# Fitting a minibinder to phage tail protein E

The target, phage tail protein E: MNEAKQLQEDLGVNTVVKLKYPVRLATGQMLDQVTVRRLCVGDLRAVSHLTNEAEQELALFARMTGMIPEDLDCLDLVDWKQLQETFRRFTESDQNK

The starting binder, 63 residues long: SAQYAADLRALKEIVKNQPEQRKFYRKFIPIAIGLAEEEPGEEEREEYDEKILERIEELLAQQ

Predicted structure:
């Protein structure tokens, strides 16, 4: 039975991204890594009440990282790009497009 | 699952009925539903939206 192997592949969709520039959270704590989960259709539905594209994208990333938007706004651009690349890798085949 | 199908139907209605939302959803729906096409230029946008709707209908039919 290959269920254990399949379950490990499913659990592998949560990716830990180590921040190059740790962020001070609103609580005062320093965060040096972010756990990112896969984008699903429900996440897109959940942000459908917003009409501003930038707010929708920020809310989407907040859902996938578990971070509040204010903390996400403090990420270095290098780390923001790491998060974007992680999202892209969740949806792509070996073609890397 | 029933939740997945409900979410797909909600996204279908947004693409069909809310033109102002299409720019954001055109960017991210393909990622969530596995439509491996690049986002189009301005003159192909309506055709691309039709492909998104077709893919959603295919997924709903599989439920």
């Amino acid at each position: 039975m290959n269920e254990a192997k399949q379950l490990q592949e499913d659990l592998g969709v949560n990716t830990v991204v180590k921040l190059k520039y740790p962020v001070r959270l609103a609580t005062g704590q320093m965060l040096d890594q972010v756990t990112v989960r896969r984008l699903c259709v429900g996440d897109l539905r959940a942000v459908s009440h917003l009409t501003n594209e930038a707010e929708q994208e920020l809310a989407l990333f907040a859902r996938m990282t578990g971070m509040i938007p204010e903390d996400l706004d403090c990420l270095d651009l290098v780390d923001w790009k790491q998060l974007q690349e992680t999202f892209r890798r969740f949806t792509e085949s070996d073609q890397n497009k | 699952s029933a939740q997945y199908a409900a979410d797909l139907r909600a996204l279908k209605e947004i693409v069909k009925n809310q033109p102002e939302q299409r720019k954001f959803y055109r960017k991210f729906i393909p990622i969530a539903i596995g439509l491996a096409e690049e986002e189009p230029g301005e003159e192909e946008r309506e055709e691309y939206d039709e492909k998104i709707l077709e893919r959603i209908e295919e997924l709903l039919a599989q439920q």

The site on the target is a largely helical surface where hydrophobic Leu39, Val41, Leu44, Val47 and Leu60 lie beside polar Arg45, Glu53, Gln56 and Glu57. The binder meets it with its first two helices. All structures and binding outcomes here are computed predictions, not measurements.

## The hydrophobic patch and its rim

What is the net effect on binding of tryptophan in place of Phe24 and leucine in place of Phe28? From the binder's second helix, Phe24 rests against target Val47, Glu53, Gln56 and Glu57, and Phe28 against target Leu44, Glu57 and Leu60. A large net loss is predicted relative to the start, with no reliable placement on the target. Tryptophan may be too bulky, or leucine may fill too little space.

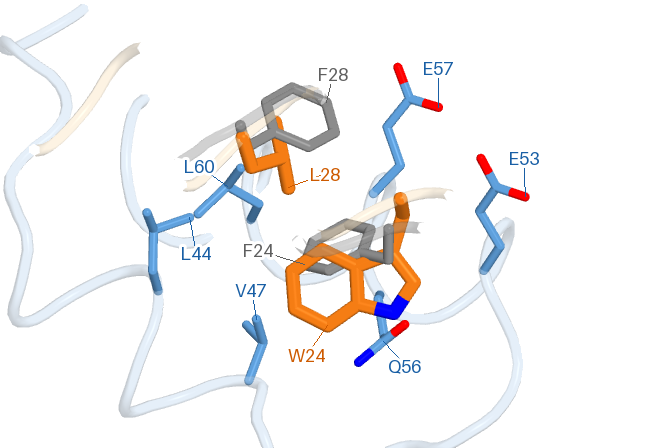
Tryptophan at 24 and leucine at 28 are overlaid on the earlier pose, with old side chains gray, new ones orange and target residues, including Leu44, Val47 and Leu60, blue. These views use one predicted model apiece and draw its polar contacts as dashes; the description keeps to bonds found in a majority of the models.

Will arginine in place of Tyr4 and asparagine in place of Gln63 let the binder engage more strongly? Tyr4, in the first helix, touches target Val41, while the terminal Gln63 has no lasting contact. No, the mutant is expected to engage less strongly, and its position is uncertain. A charged side chain may be a poor neighbor for valine.

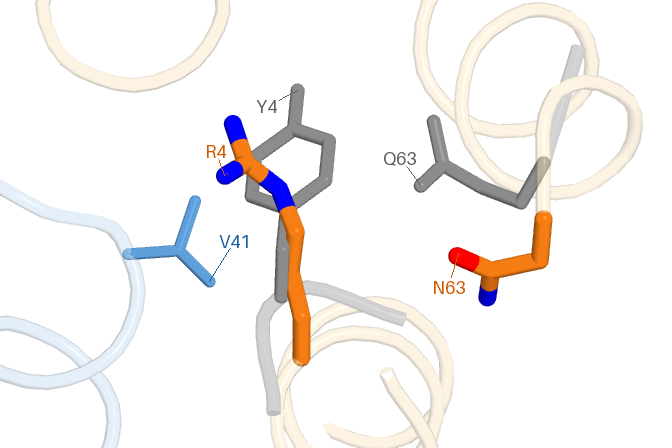
Arginine at 4 and asparagine at 63 are shown with target Val41.

What follows from glutamine in place of both Phe24 and Ile31, with phenylalanine in place of Ala32? Along the second helix, Phe24 covers target Val47, Ile31 meets target Leu39, and Ala32 sits against target Leu39, Cys40 and Val41. Predicted engagement is much weaker, and no dependable complex forms. Lost hydrophobic surface and crowding at position 32 are both plausible causes.

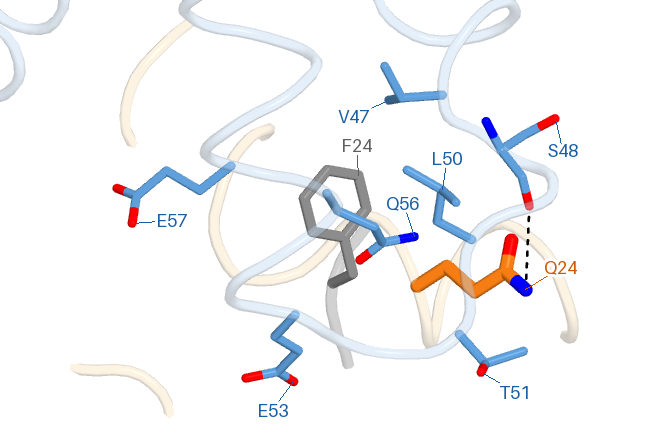
Glutamine in place of Phe24 is shown with target Val47, Glu53, Gln56 and Glu57.

What is the net effect of phenylalanine in place of Tyr4 and aspartate in place of Phe24? The old rings touch target Val41 and the surface around target Val47, respectively. Modelled binding suffers a large loss, with no settled arrangement. Aspartate would probably be repelled by target Glu53 and Glu57, though its effect is not isolated.

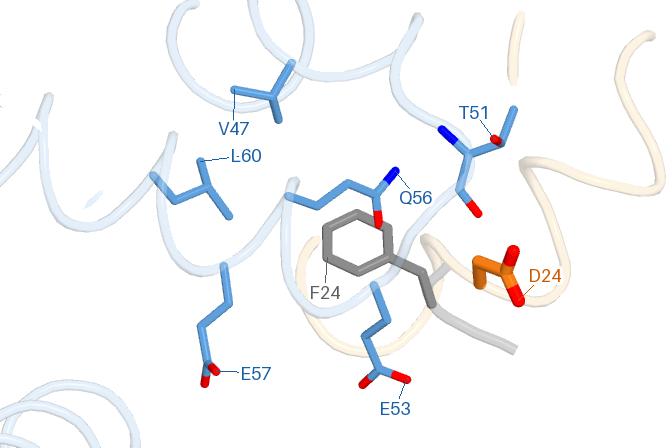
Aspartate in place of Phe24 is shown with target Val47, Glu53 and Glu57.

Will arginine in place of Asp7 strengthen engagement? This first-helix aspartate touches target Val41 and forms a salt bridge with target Arg45. No, computed engagement is far weaker, and the binder has no clear placement. Reversing the charge probably turns attraction into repulsion.

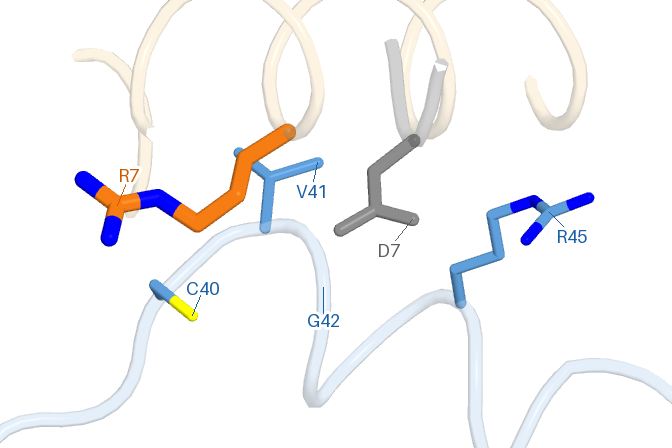
Arginine in place of Asp7 is shown with target Val41 and Arg45.

What comes of serine in place of Tyr4, glycine in place of Glu38 and glutamate in place of the binder's own Arg45? Tyr4 touches target Val41, whereas Glu38 in a loop and Arg45 in the third helix make no consistent contact. Weaker engagement is predicted, with the docking unresolved. Serine may leave the valine uncovered, or the other replacements may unsettle the fold.

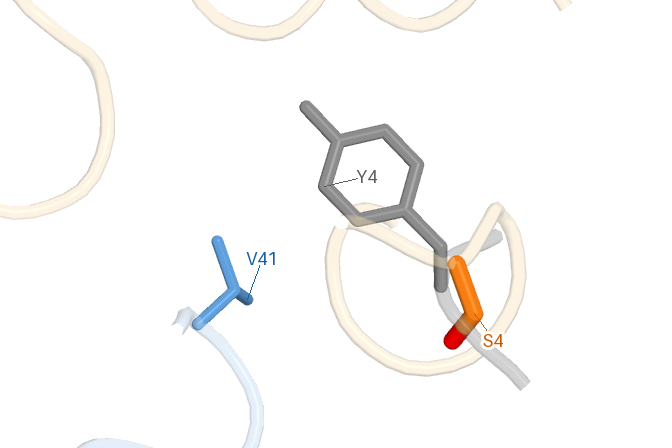
Serine in place of Tyr4 is shown with target Val41.

What is the net effect of tyrosine in place of Phe28? The phenylalanine lies against target Leu44, Glu57 and Leu60. The prediction is a large net gain, and this mutant replaces the start as the best design so far. Tyrosine keeps those contacts, reaches target Leu39 and hydrogen-bonds to target Glu57 and Gln84. It probably suits this spot because the ring covers hydrophobic surface while the hydroxyl finds polar partners.

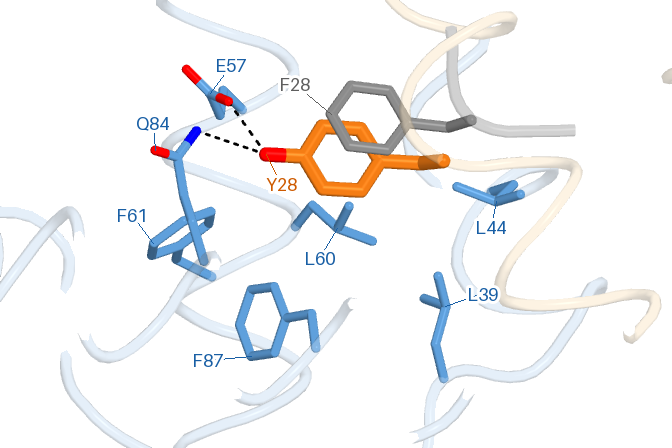
Tyrosine in place of Phe28 is shown with target Leu39, Leu44, Glu57, Leu60 and Gln84.

## Around the target's loop at Leu50

Will phenylalanine in place of Leu8, alanine in place of Gln21 and asparagine in place of Lys23 tighten engagement? Leu8, in the first helix, grazes target Val41. In the second, Gln21 hydrogen-bonds to the target's Gln56 and Leu50 backbone, and Lys23 leans on target Glu53. No, predicted engagement falls far below that of the best design so far, with no trustworthy complex. Alanine cannot make glutamine's hydrogen bonds, which may be part of the reason.

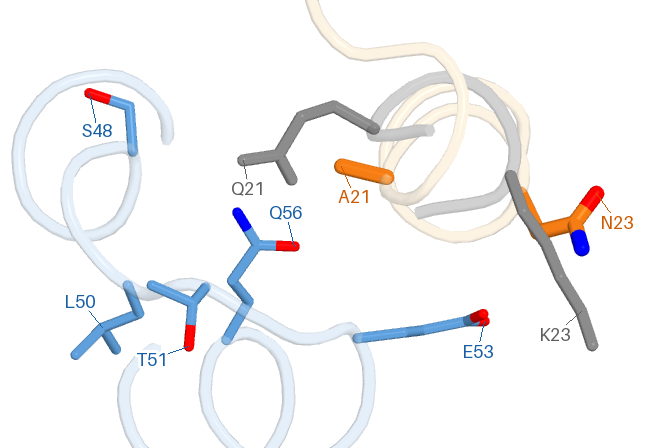
Alanine at 21 and asparagine at 23 are shown with target Leu50, Glu53 and Gln56.

What follows from glycine in place of Ala10, threonine in place of Ile14 and tryptophan in place of Phe24? In the first helix, Ala10 touches target Arg45 and Ile14 brushes target Ser48, while Phe24 nestles among target residues including Val47 and Leu60. Much weaker engagement is expected, and the mutant cannot be placed reliably. Glycine and threonine may loosen their helix, and tryptophan may again be too large.

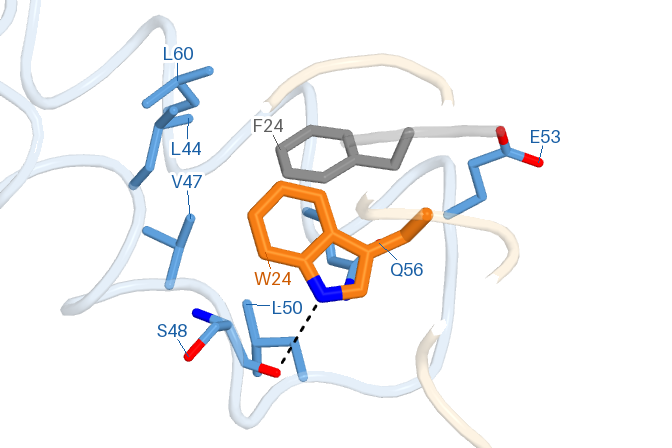
Tryptophan in place of Phe24 is shown with target Leu44, Val47, Gln56 and Leu60.

What is the net effect of tyrosine in place of Gln21? The glutamine hydrogen-bonds to the target's Leu50 backbone and Gln56. A large loss of binding is computed, with no well-defined complex. A rigid ring probably cannot reproduce the bonds of a flexible amide.

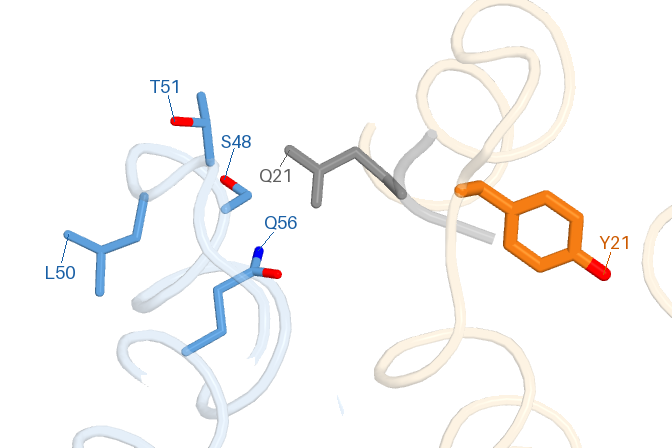
Tyrosine in place of Gln21 is overlaid on the earlier pose with target Leu50, Thr51 and Gln56.

## The binder's loop and the helices before it

Will proline in place of Ala36 and valine in place of Glu37 let the binder engage more strongly? Both sit in the loop after the second helix, where Ala36 skims target Thr91 and Glu37 has no regular target partner. Yes, stronger engagement is predicted, and both replacements are carried forward. Pro36 meets target Gln95, Val37 lies against target Arg88, and binder Gln21 gains a hydrogen bond to the backbone of target Thr51. The pair may stiffen the loop and widen the interface, but neither can be credited alone.

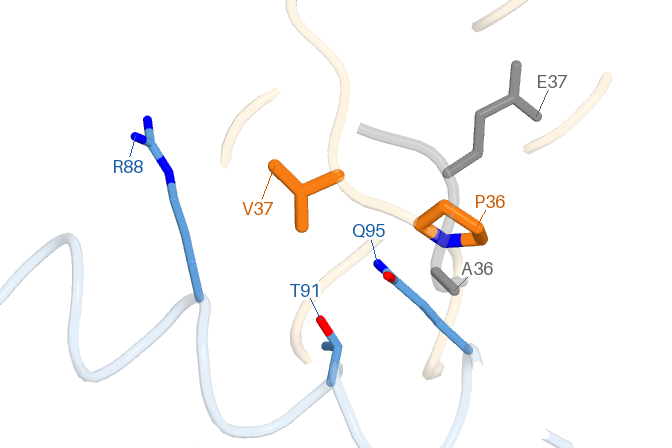
Proline at 36 and valine at 37 are shown with target Arg88, Thr91 and Gln95.

What comes of glycine in place of Lys27 and threonine in place of Ala32? From the second helix, Lys27 forms salt bridges with target Glu53 and Glu57, and Ala32 fits against target Leu39 and Val41. Modelled engagement is much weaker, leaving the binder's position in doubt. Glycine removes the charge and may weaken the helix, while threonine may crowd a tight spot.

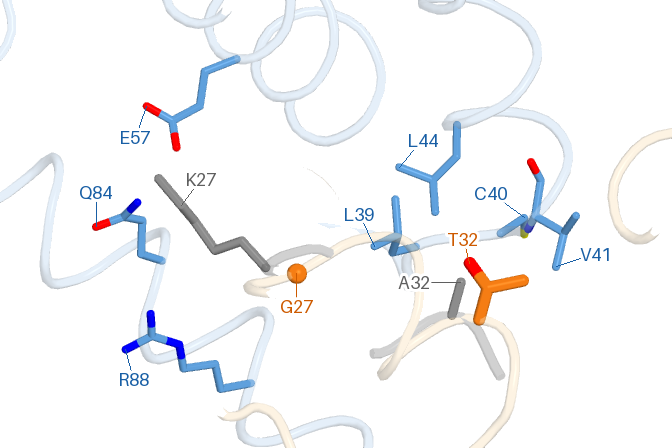
Glycine at 27 and threonine at 32 are overlaid on the earlier pose with target Leu39, Val41 and Glu57.

What is the net effect of methionine in place of Leu11? This first-helix leucine touches target Val41 and Leu44. A net loss is predicted, so leucine stays. Methionine keeps both contacts and adds target Arg45. Elsewhere in the binder, Phe24 gains contact with target Leu60 and Tyr25 bonds to the backbone of target Ser48, but Gln21 loses its bond to target Thr51. These mixed changes do not readily explain the loss.

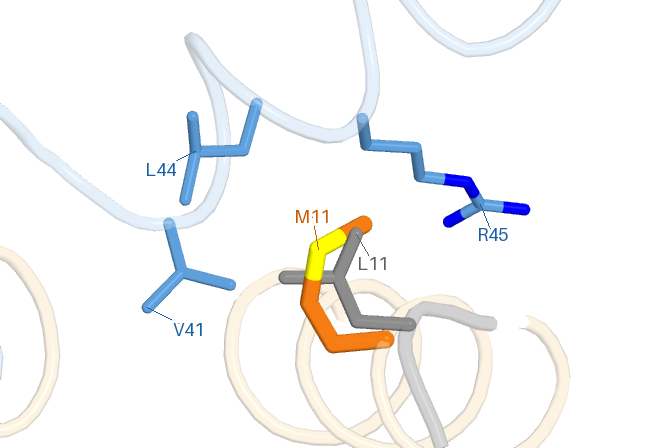
Methionine in place of Leu11 is shown with target Val41, Leu44 and Arg45.

Will asparagine in place of Gln3, threonine in place of Ala10 and leucine in place of Ile29 strengthen engagement? Gln3 only grazes target Arg45, Ala10 rests against it, and Ile29, in the second helix, touches target Leu44. Yes, computed engagement is stronger, making this the best design so far. Thr10 adds a hydrogen bond to target Arg45, Leu29 still meets target Leu44, and Asn3 has no persistent contact.

Binder Phe24 also picks up target Leu44 and Leu60, and Ala32 target Cys40. Binder Asp7 and Leu11 lose target Val41, and Tyr25 loses its bond to the backbone of target Leu44. The threonine's bond may help, but the three effects cannot be separated.

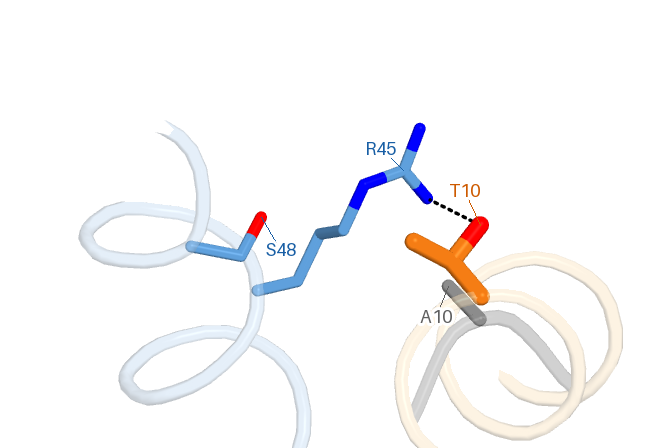
Threonine in place of Ala10 is shown with target Arg45 and Ser48.

What follows from asparagine in place of Phe24 and isoleucine in place of Glu39? Phe24 lies against target Leu44, Val47, Leu60 and their polar neighbors, and Glu39, in the binder's loop, forms a salt bridge with target Arg88. Far weaker engagement is expected, with no convincing complex. Losing the ring, the charge pair or both could account for it.

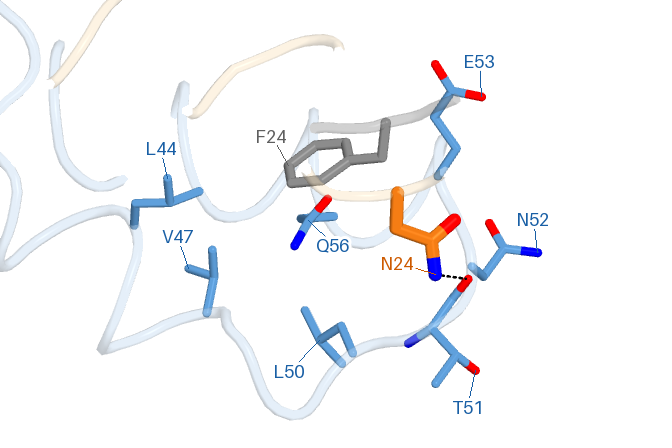
Asparagine in place of Phe24 is shown with target Leu44, Val47, Glu53 and Gln56.

What is the net effect of arginine in place of Phe24? The ring touches target Leu44, Val47, Glu53, Gln56, Glu57 and Leu60. Predicted binding drops sharply, and no clear docking emerges. Despite the nearby glutamates, a positive charge apparently cannot substitute for hydrophobic packing.

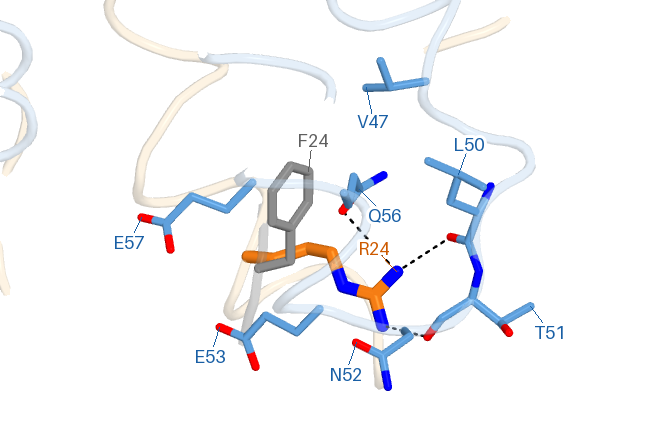
Arginine in place of Phe24 is shown with target Val47, Glu53, Gln56 and Glu57.

## The whole interface

The best design overall carries Asn3, Thr10, Tyr28, Leu29, Pro36 and Val37, and is predicted to bind far better than the start.

Its sequence: SANYAADLRTLKEIVKNQPEQRKFYRKYLPIAIGLPVEEPGEEEREEYDEKILERIEELLAQQ

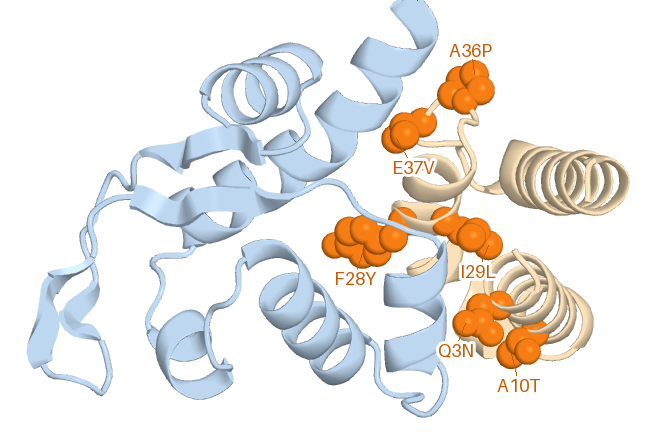
The final complex shows the target in pale blue and the binder in pale orange, with side chains that differ from the start as orange spheres.

The predictions favor a binder whose second helix presents two rings: phenylalanine at 24 for the hydrophobic patch, and tyrosine at 28 to bond with target Glu57 and Gln84. Single replacements also support aspartate at 7 opposite target Arg45, glutamine at 21 beside target Gln56, and leucine over methionine at 11.

Less certainly, because these positions change only alongside others, the predictions favor tyrosine at 4, threonine at 10, lysine at 27, a small alanine at 32, and a loop whose Pro36, Val37 and Glu39 meet the target helix bearing Arg88 and Gln95. They disfavor a positive charge at 7, a bulky ring at 21, and polar, charged or oversized side chains at 24.